A lone tyrosine is the only aromatic residue in a surface patch made mostly of glutamines, leucines and charged side chains, set on strands and their adjoining loops. The patch belongs to the target, a thioesterase domain-containing protein from Alicyclobacillus, and the binder is a nanobody.

Target sequence: MRFILQPLDQFLGFQYQRLSSARVLILLQLKPIHFNSVGVVHGGIISTMVDVAMSNLVEADENGVQRAVTTDLHTTFVTGATGEMLAAEASIVKQGRRLMYAECEVRNDQDQLVARSVGTFFMKQTE

Starting nanobody: DVQLQASGGGSVQAGGSLRLSCVASQNLSDIAYMGWYRQVPGSQRERVALITQEGALYAGSVEGRFTISRDNAKNSIYLQMNNLKPEDSAVYYCRARYKGYYWGQGTQVTVSS

Predicted starting complex, target first:
Amino acid sequence: MRFILQPLDQFLGFQYQRLSSARVLILLQLKPIHFNSVGVVHGGIISTMVDVAMSNLVEADENGVQRAVTTDLHTTFVTGATGEMLAAEASIVKQGRRLMYAECEVRNDQDQLVARSVGTFFMKQTE
Amino acid sequence: DVQLQASGGGSVQAGGSLRLSCVASQNLSDIAYMGWYRQVPGSQRERVALITQEGALYAGSVEGRFTISRDNAKNSIYLQMNNLKPEDSAVYYCRARYKGYYWGQGTQVTVSS
Repeated sequence: MRFILQPLDQFLGFQYQRLSSARVLILLQLKPIHFNSVGVVHGGIISTMVDVAMSNLVEADENGVQRAVTTDLHTTFVTGATGEMLAAEASIVKQGRRLMYAECEVRNDQDQLVARSVGTFFMKQTE
Repeated sequence: DVQLQASGGGSVQAGGSLRLSCVASQNLSDIAYMGWYRQVPGSQRERVALITQEGALYAGSVEGRFTISRDNAKNSIYLQMNNLKPEDSAVYYCRARYKGYYWGQGTQVTVSS
């Protein structure tokens, strides 16, 4: 099962695991570059993490190009994230022909809920 | 649906080594990832090491001293703990992400100075 190939994920340090055809896990070892000015993980990092996790619910093409694009992403930040690792687990809520509705939870290395997200993804047509 | 059996704890002098083992009741190929956590009385459990299909991740406090590994044929993961320090004393738990999160029973590690 192919993952989306993009340089930002490598730069940020995301590791991927497909849990099932409907579930994806992204792991991130936290480094100083991930933290904001108040000492918690930057909300933009978490938002990127959940977007990548949910986007990978749709298998990439043979060249690592995504087959769906994000149309809506809503992230609720529950607790400021600290520690040494974050885990984002995405799940398909509804898979339609043109639209996929997905959700994602982010937890720290003490298994505390850091963020919860929902997103809508538009399925690209193969030309 | 995963049972985890951790073992290998014990008492050791500072600078010594121990190897923890955790046997899973499911094939490791069906388990998304596994890891070791530790808990000192009065504190929350903290991550020590994780092993995924892409490799291993370590807490900063144990990097270079501890090594996590797996043996798919024995459905087991291991934690080799070298150059142990008194602050490594804790109850160690293995954990698996399968369909849900599953914890093994703890195994005590005691490092005396």

All structures and binding outcomes here come from computation, and none is measured. Numbering is sequential along each chain and follows no antibody scheme. Each round makes replacements in the baseline, the best design so far. The first baseline is the starting nanobody, which has no reliable placement on the target.

## Round 1: Position 57

Leu57Gly, in the binder's CDR2 loop, is predicted to bind worse. Glycine removes a hydrophobic side chain and loosens the backbone, but neither design is placed well enough to show which matters. Leu57 stays.

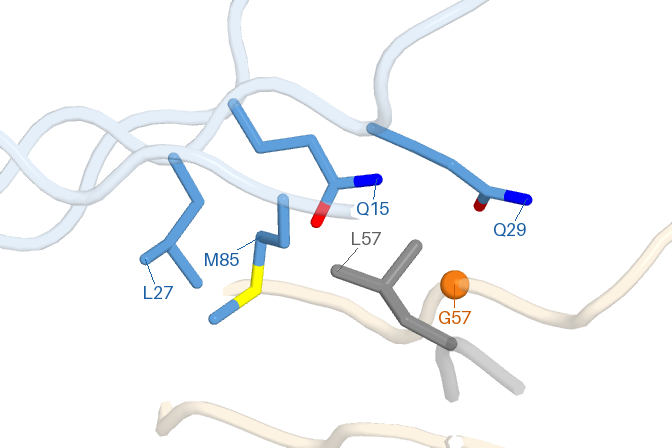
Leu57Gly near target Gln15, Leu27, Gln29 and Met85, with the old side chain gray, the new one orange and target residues blue. In every panel, a dashed line is a polar contact in that particular model; the text counts only contacts that most of the models share.

## Round 2: Three tyrosines

With Leu57Tyr, Arg95Tyr and Arg97Tyr, computed binding goes down. CDR3 trades two positive charges for aromatic rings, but no dependable contacts explain the loss. The baseline is unchanged.

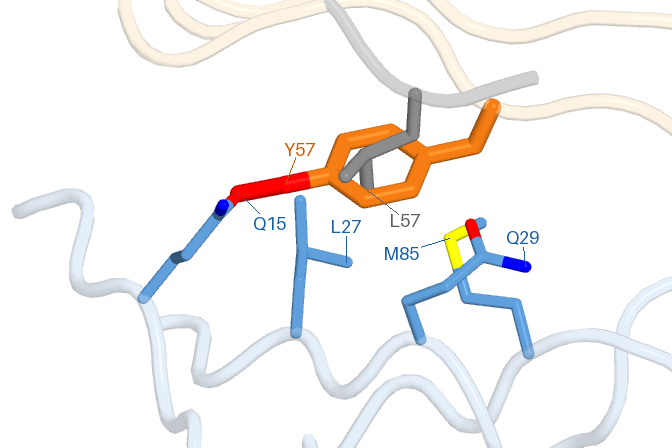
Leu57Tyr with target Gln15, Leu27, Gln29 and Met85.

## Round 3: CDR1 and CDR2

The combination of Tyr33Phe, Leu50Tyr, Gln53Thr and Ala59Leu underperforms in silico and is dropped. The binder's position remains uncertain, and no single replacement can be blamed.

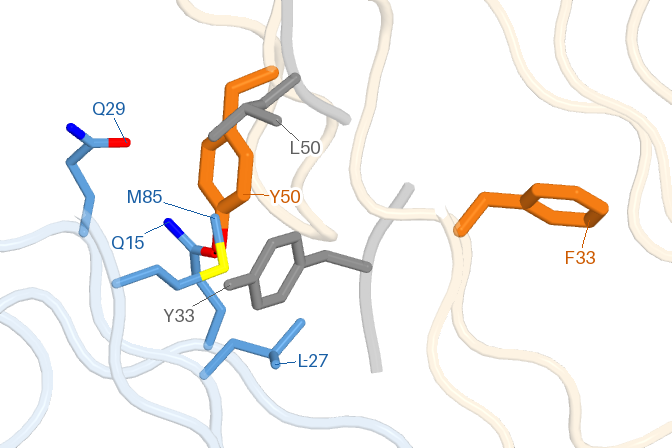
Leu50Tyr and Tyr33Phe near target Gln15, Leu27, Gln29 and Met85, with the old binder laid onto the new pose.

## Round 4: Positions 32, 59 and 97

Ala32Ile, Ala59Ser and Arg97Lys make the modelled interaction weaker. They add hydrophobic bulk to CDR1 and a hydroxyl to CDR2 while preserving the charge of CDR3. No definite pose emerges, and the starting design remains the baseline.

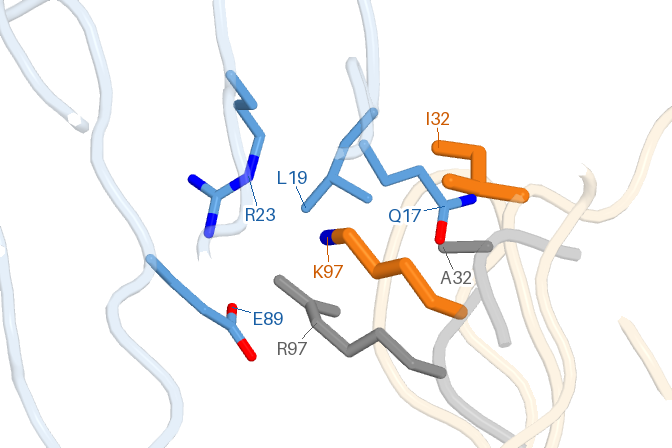
Arg97Lys and Ala32Ile with target Gln17, Leu19, Arg23 and Glu89.

## Round 5: Position 95

Arg95Leu leaves computed binding about the same, so the arginine is retained. With neither design clearly docked, this says little about the value of that charge in a formed interface.

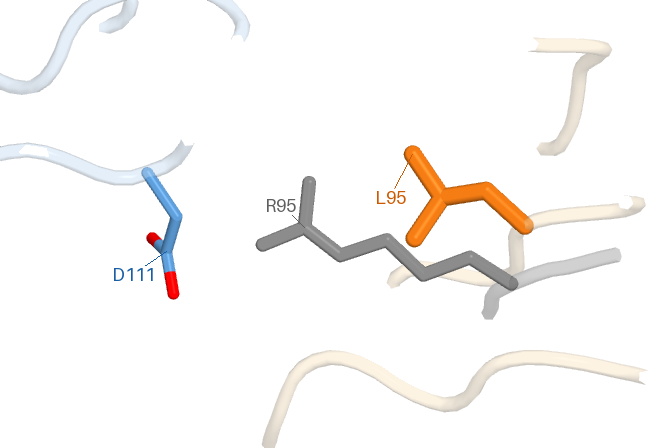
Arg95Leu with target Asp111.

## Round 6: CDR1 and CDR3

A variant with Ala32Ser, Tyr33Ser, Arg95Glu and Arg97Ala is predicted to bind worse and is set aside. It loses an aromatic ring and much of the positive charge in CDR3, though there are no trustworthy contacts to interpret.

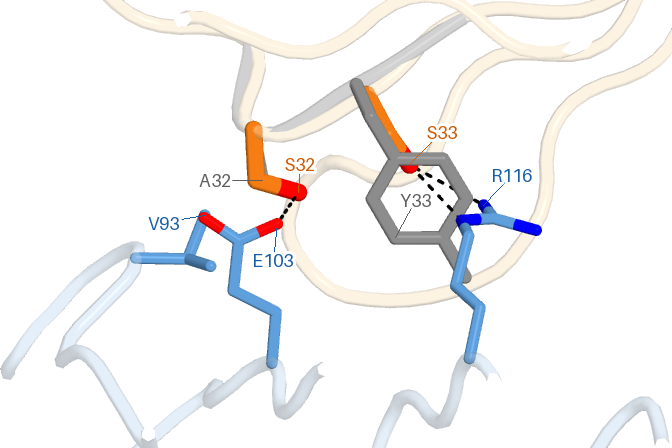
Tyr33Ser and Ala32Ser near target Val93, Glu103 and Arg116, with the old binder laid onto the new pose.

## Round 7: Position 54

Glu54Phe lowers computed binding. Exchanging an acid for a hydrophobic ring leaves the binder's placement unresolved, so the cause is unclear. Glu54 stays.

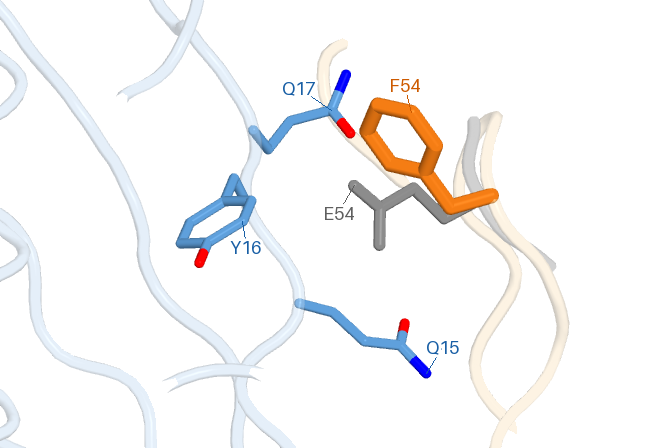
Glu54Phe with target Gln15, Tyr16 and Gln17.

## Round 8: Positions 33, 50, 54 and 97

Together, Tyr33Leu, Leu50Phe, Glu54Lys and Arg97Leu underperform in silico. This mix of a charge reversal and hydrophobic substitutions yields no convincing pose, and none of it carries forward.

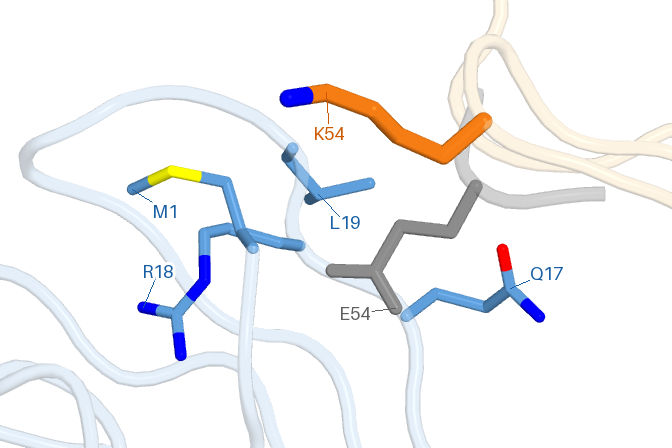
Glu54Lys near target Met1, Gln17, Arg18 and Leu19, with the old binder laid onto the new pose.

## Round 9: Positions 32, 97 and 101

With Ala32Asn, Arg97Lys and Tyr101Asp, the modelled interaction gets far stronger, and all three enter the baseline.

The nanobody now has a defined pose. Its Asn32 hydrogen-bonds to the backbone of target Arg18, which an alanine side chain cannot do. Binder Lys97 lies against target Leu19 and forms a salt bridge with Glu89. Lysine suits such a spot because it has a hydrocarbon stem and a charged tip. The fit is imperfect, however: Lys97 is near the positive target Arg23, and binder Asp101 is near the negative target Asp111.

No one replacement can take the credit. Arg97Lys also appears in the weaker variant of round 4, so its value may depend on its partners.

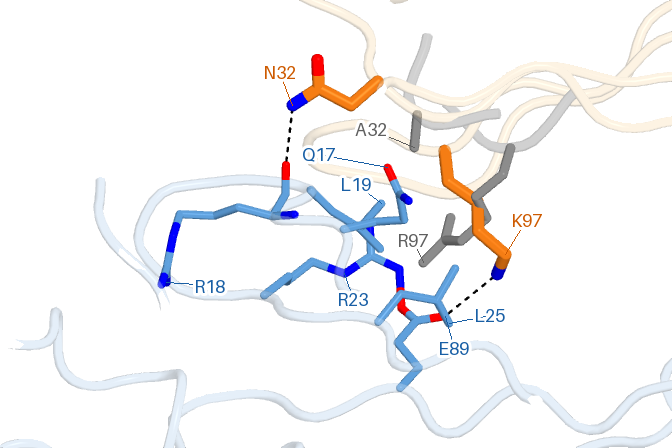
Arg97Lys and Ala32Asn with target Gln17, Arg18, Leu19, Arg23, Leu25 and Glu89.

## Round 10: Positions 29, 54, 98 and 101

Ser29Asn, Glu54Asp, Tyr98Leu and Asp101Ser send computed binding sharply down, and the round 9 baseline stands.

Binder Glu54 rests on target Gln15 and hydrogen-bonds to the Tyr16 backbone, whereas the shorter aspartate only grazes that stretch. Binder position 98 loses its backbone hydrogen bond to target Arg23, and position 29 makes no lasting contact either way. Ser101 turns a like-charge pairing with target Asp111 into a hydrogen bond, and Leu57 moves from target Gln29 to Leu27. As the pose shifts, though, Asn32 leaves target Arg18 and Lys97 leaves Leu19. The losses plausibly outweigh the local gains.

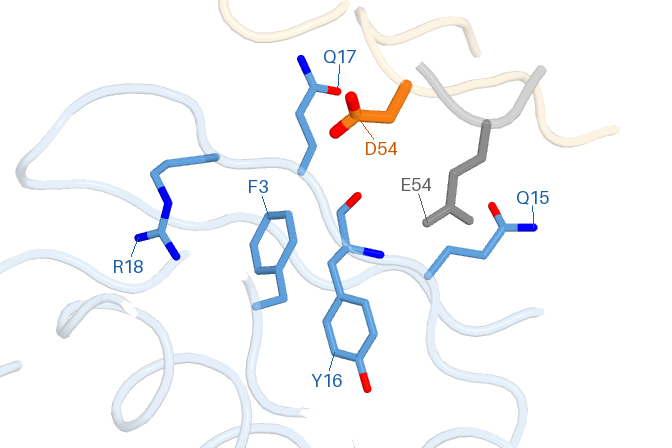
Glu54Asp with target Phe3, Gln15, Tyr16, Gln17 and Arg18.

## Round 11: Positions 54, 57 and 97

The design carrying Glu54Asp, Leu57Trp and Lys97Arg is predicted to bind far worse and is discarded. In the baseline, Leu57 sits against target Gln15 and Gln29, while Lys97 pairs with Glu89. The variant has no reliable pose. Tryptophan may be too bulky, or arginine may fit less well than lysine, but neither effect is separable from shortening residue 54.

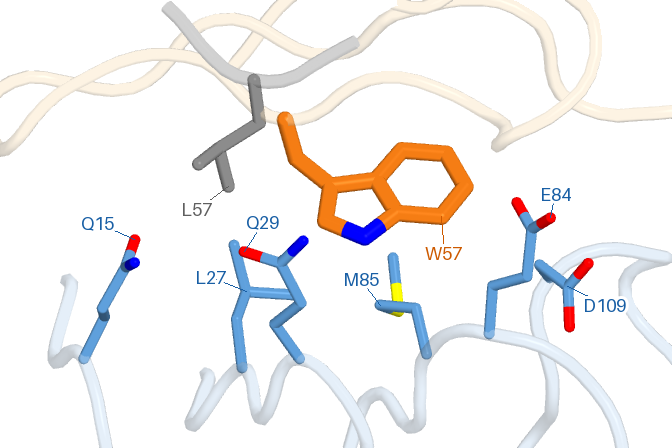
Leu57Trp with target Gln15, Leu27, Gln29, Glu84, Met85 and Asp109.

## Round 12: Positions 32, 53, 57 and 99

Asn32Leu, Gln53His, Leu57Asn and Lys99Ser greatly weaken the modelled interaction, so the baseline holds. The defined pose disappears, along with the backbone hydrogen bonds from binder Gln53 to target Gln17 and from Lys99 to target Arg23. Leucine cannot reproduce the side-chain hydrogen bond of Asn32, and asparagine offers less nonpolar surface than Leu57. Either could contribute.

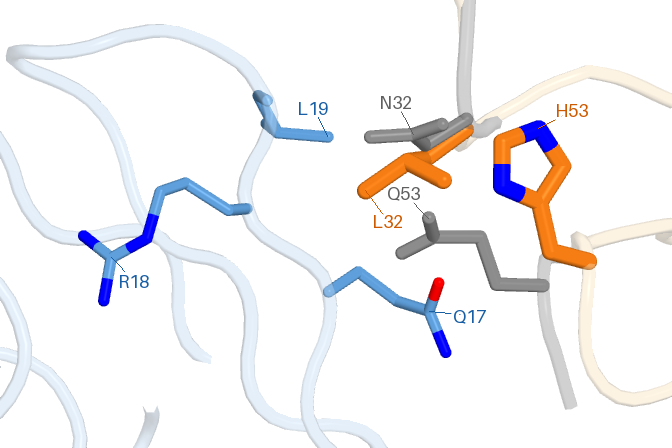
Asn32Leu and Gln53His near target Gln17, Arg18 and Leu19, with the variant laid onto the earlier design's pose.

## Round 13: Position 55

Gly55Ile underperforms in silico and is not adopted. Glycine makes no persistent contact, while isoleucine nestles against target Gln15, Tyr16, Gln17 and Leu27. The binder also moves. Its Asn32 exchanges target Arg18 for Leu19 and Arg23, and its Glu54 gains a backbone hydrogen bond to Gln17 but comes off Gln15. Framework Arg47 loses a backbone-to-backbone hydrogen bond with target Asp109. The added packing apparently does not repay the rearrangement in this sequence.

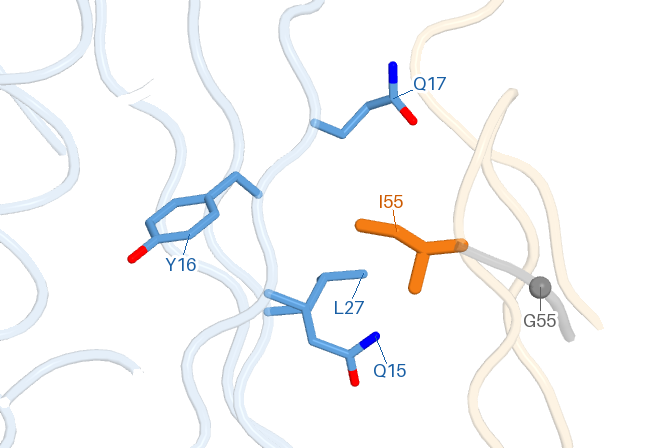
Gly55Ile with target Gln15, Tyr16, Gln17 and Leu27.

## Round 14: Three leucines

With Thr52Leu, Arg95Leu and Tyr98Leu, computed binding falls steeply, and none is kept.

Each removes a polar interaction: Thr52's hydrogen bond to target Gln17, Arg95's salt bridge with target Asp111, and Tyr98's backbone hydrogen bond to target Arg23. Of the new leucines, only Leu52 makes consistent contact, with target Gln17 and Leu27. The shifted pose gives binder Asn32 and Gln53 new contacts but costs Arg47 its salt bridge and backbone bond with target Asp109. Hydrophobic contact seems a poor substitute for these polar pairings.

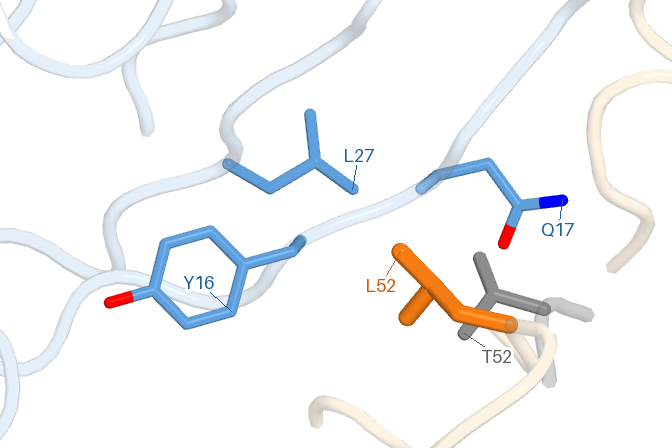
Thr52Leu with target Tyr16, Gln17 and Leu27.

## Round 15: Positions 53, 54 and 97

Gln53Leu, Glu54Asn and Lys97Val give a design predicted to bind much worse, leaving the baseline in place. The variant cannot be placed with confidence. Valine cannot form Lys97's salt bridge with target Glu89, a plausible cost, but the other two replacements may also disturb the hold of CDR2 on target Gln15 through Gln17.

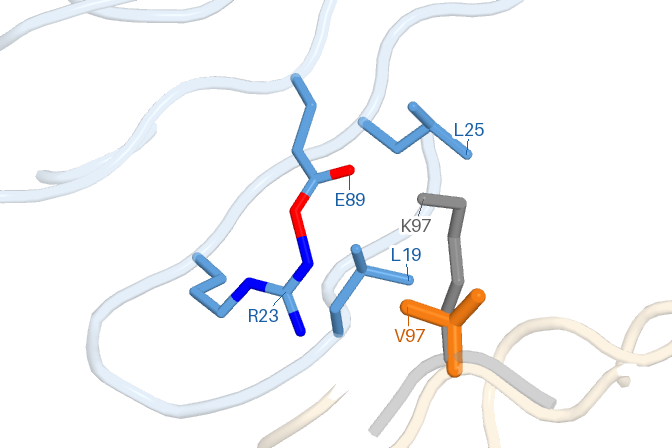
Lys97Val near target Leu19, Arg23, Leu25 and Glu89, with the variant laid onto the earlier design's pose.

## Round 16: Positions 32, 99 and 100

After Asn32Glu, Lys99Asn and Gly100Asp, the modelled interaction is far weaker, and the set is rejected. In the baseline, Asn32 bonds to the target Arg18 backbone, and the backbones of Lys99 and Gly100 both bond to target Arg23. The variant has no settled pose. Losing glycine may restrict the shape of CDR3, and the added negative charge may matter too.

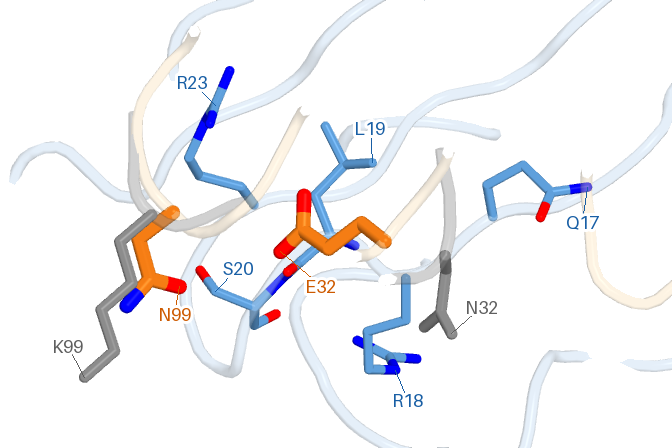
Asn32Glu and Lys99Asn near target Gln17 through Ser20 and Arg23, with the variant laid onto the earlier design's pose.

## Round 17: Positions 33, 52, 54 and 57

Tyr33Asn, Thr52Asp, Glu54Ser and Leu57Ile underperform by a wide margin in silico and are not carried forward. All four original residues touch the target: Tyr33 covers Leu19 and Leu25, while the CDR2 trio engages Gln15 through Gln17 and Gln29. Altering so many contacts at once may be why no dependable pose remains.

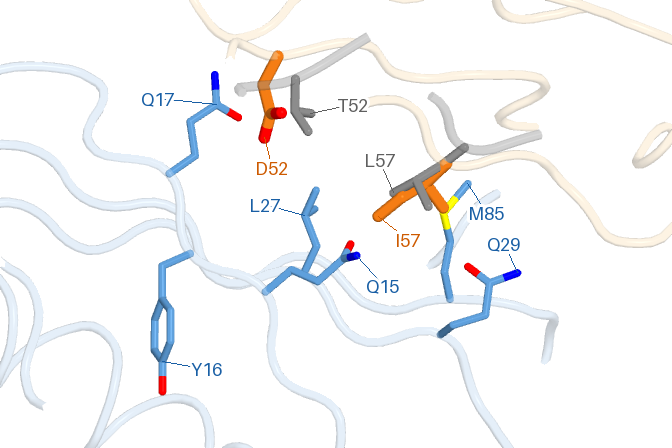
Leu57Ile and Thr52Asp with target Gln15, Tyr16, Gln17, Leu27, Gln29 and Met85.

## Round 18: Positions 31 and 54 to 56

With Ile31Leu, Glu54Asp, Gly55Ile and Ala56Thr, computed binding goes up, and all four join the baseline.

Where Glu54 meets target Gln15 and Tyr16, Asp54 lies against Gln17 and hydrogen-bonds to it through both backbone and side chain. Ile55 adds packing on target Gln15, Tyr16, Gln17 and Leu27. Leu31 and Thr56, at positions previously without regular contact, only brush target Leu19 and Gln15, respectively. In the shifted pose, binder Asn32 leaves target Arg18 to rest on Leu19 and hydrogen-bond to Arg23 and Glu89. Binder Tyr33 comes off target Leu25, and Arg47 loses its backbone bond to Asp109.

Gly55Ile alone lowers computed binding, and Glu54Asp appears in two much weaker variants. One reading is that the shorter acid suits the pose that isoleucine favors, although the roles of Leu31 and Thr56 are not isolated.

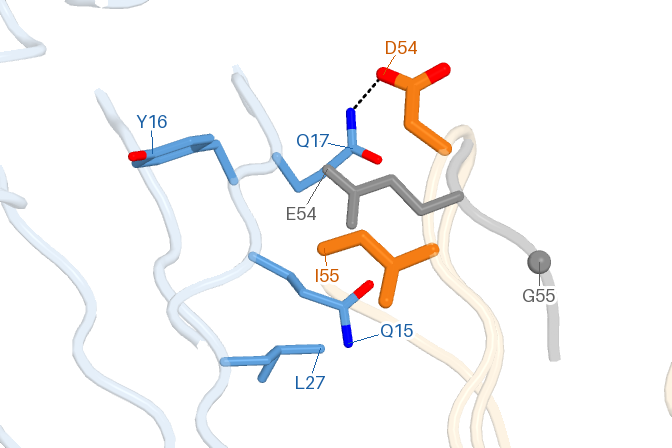
Glu54Asp and Gly55Ile with target Gln15, Tyr16, Gln17 and Leu27.

## Round 19: Position 98

Tyr98Gly outperforms the baseline in silico and is kept. In this pose, neither residue holds a contact with the target. Binder Lys97 gains packing on target Asp111, while Arg45 loses a backbone hydrogen bond to target Gln110, and Arg47 and Arg95 lose salt bridges with target Glu84 and Asp111, respectively. These contacts do not explain the gain. Glycine may let CDR3 adopt a more comfortable shape, a freedom that the leucine of rounds 10 and 14 would not offer.

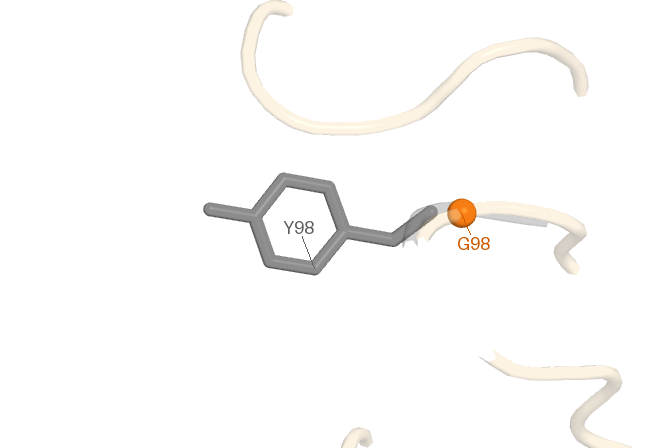
Tyr98Gly, with no target residue close enough to be drawn.

## What this target wants

The best design is that of round 19, predicted to bind far better than the start and with a confidently modelled interface. It carries Ile31Leu, Ala32Asn, Glu54Asp, Gly55Ile, Ala56Thr, Arg97Lys, Tyr98Gly and Tyr101Asp.

Final nanobody: DVQLQASGGGSVQAGGSLRLSCVASQNLSDLNYMGWYRQVPGSQRERVALITQDITLYAGSVEGRFTISRDNAKNSIYLQMNNLKPEDSAVYYCRAKGKGDYWGQGTQVTVSS

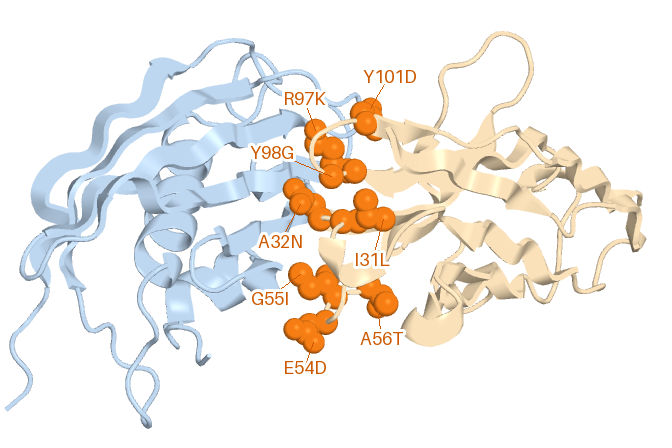
The whole final complex, with the target pale blue, the binder pale orange and side chains that differ from the start as orange spheres.

The predictions favor a CDR2 that surrounds target Gln17 with hydrogen bonds, from the short polar residues Thr52 and Asp54 and the backbone of Gln53. Beside them, aliphatic Ile55 and Leu57 cover target Leu27, with Ile55 favored only alongside its round 18 partners. In CDR1, they favor a small amide at position 32, which lies on target Leu19 and bonds to both Arg23 and Glu89.

The target's acidic loop is met mostly by basic and polar side chains. Framework Arg47 forms a salt bridge with Asp109, binder Tyr37 and Arg95 hydrogen-bond to the same residue, and Lys97 now pairs with Asp111. Arg47 and the binder's Tyr58 backbone also hold target Gln29. Glycine is preferred over tyrosine at binder position 98. Like charges remain close, binder Lys97 to target Arg107 and binder Asp101 to target Asp111, so not every retained residue is necessarily ideal.

The predictions disfavor sets of replacements that put hydrophobic side chains at the polar contacts 32, 52, 95 and 97, exchange Leu57, or add acids at 32 and 100. Most of that evidence comes from grouped replacements, so each preference is best applied with the neighboring residues and the pose in mind.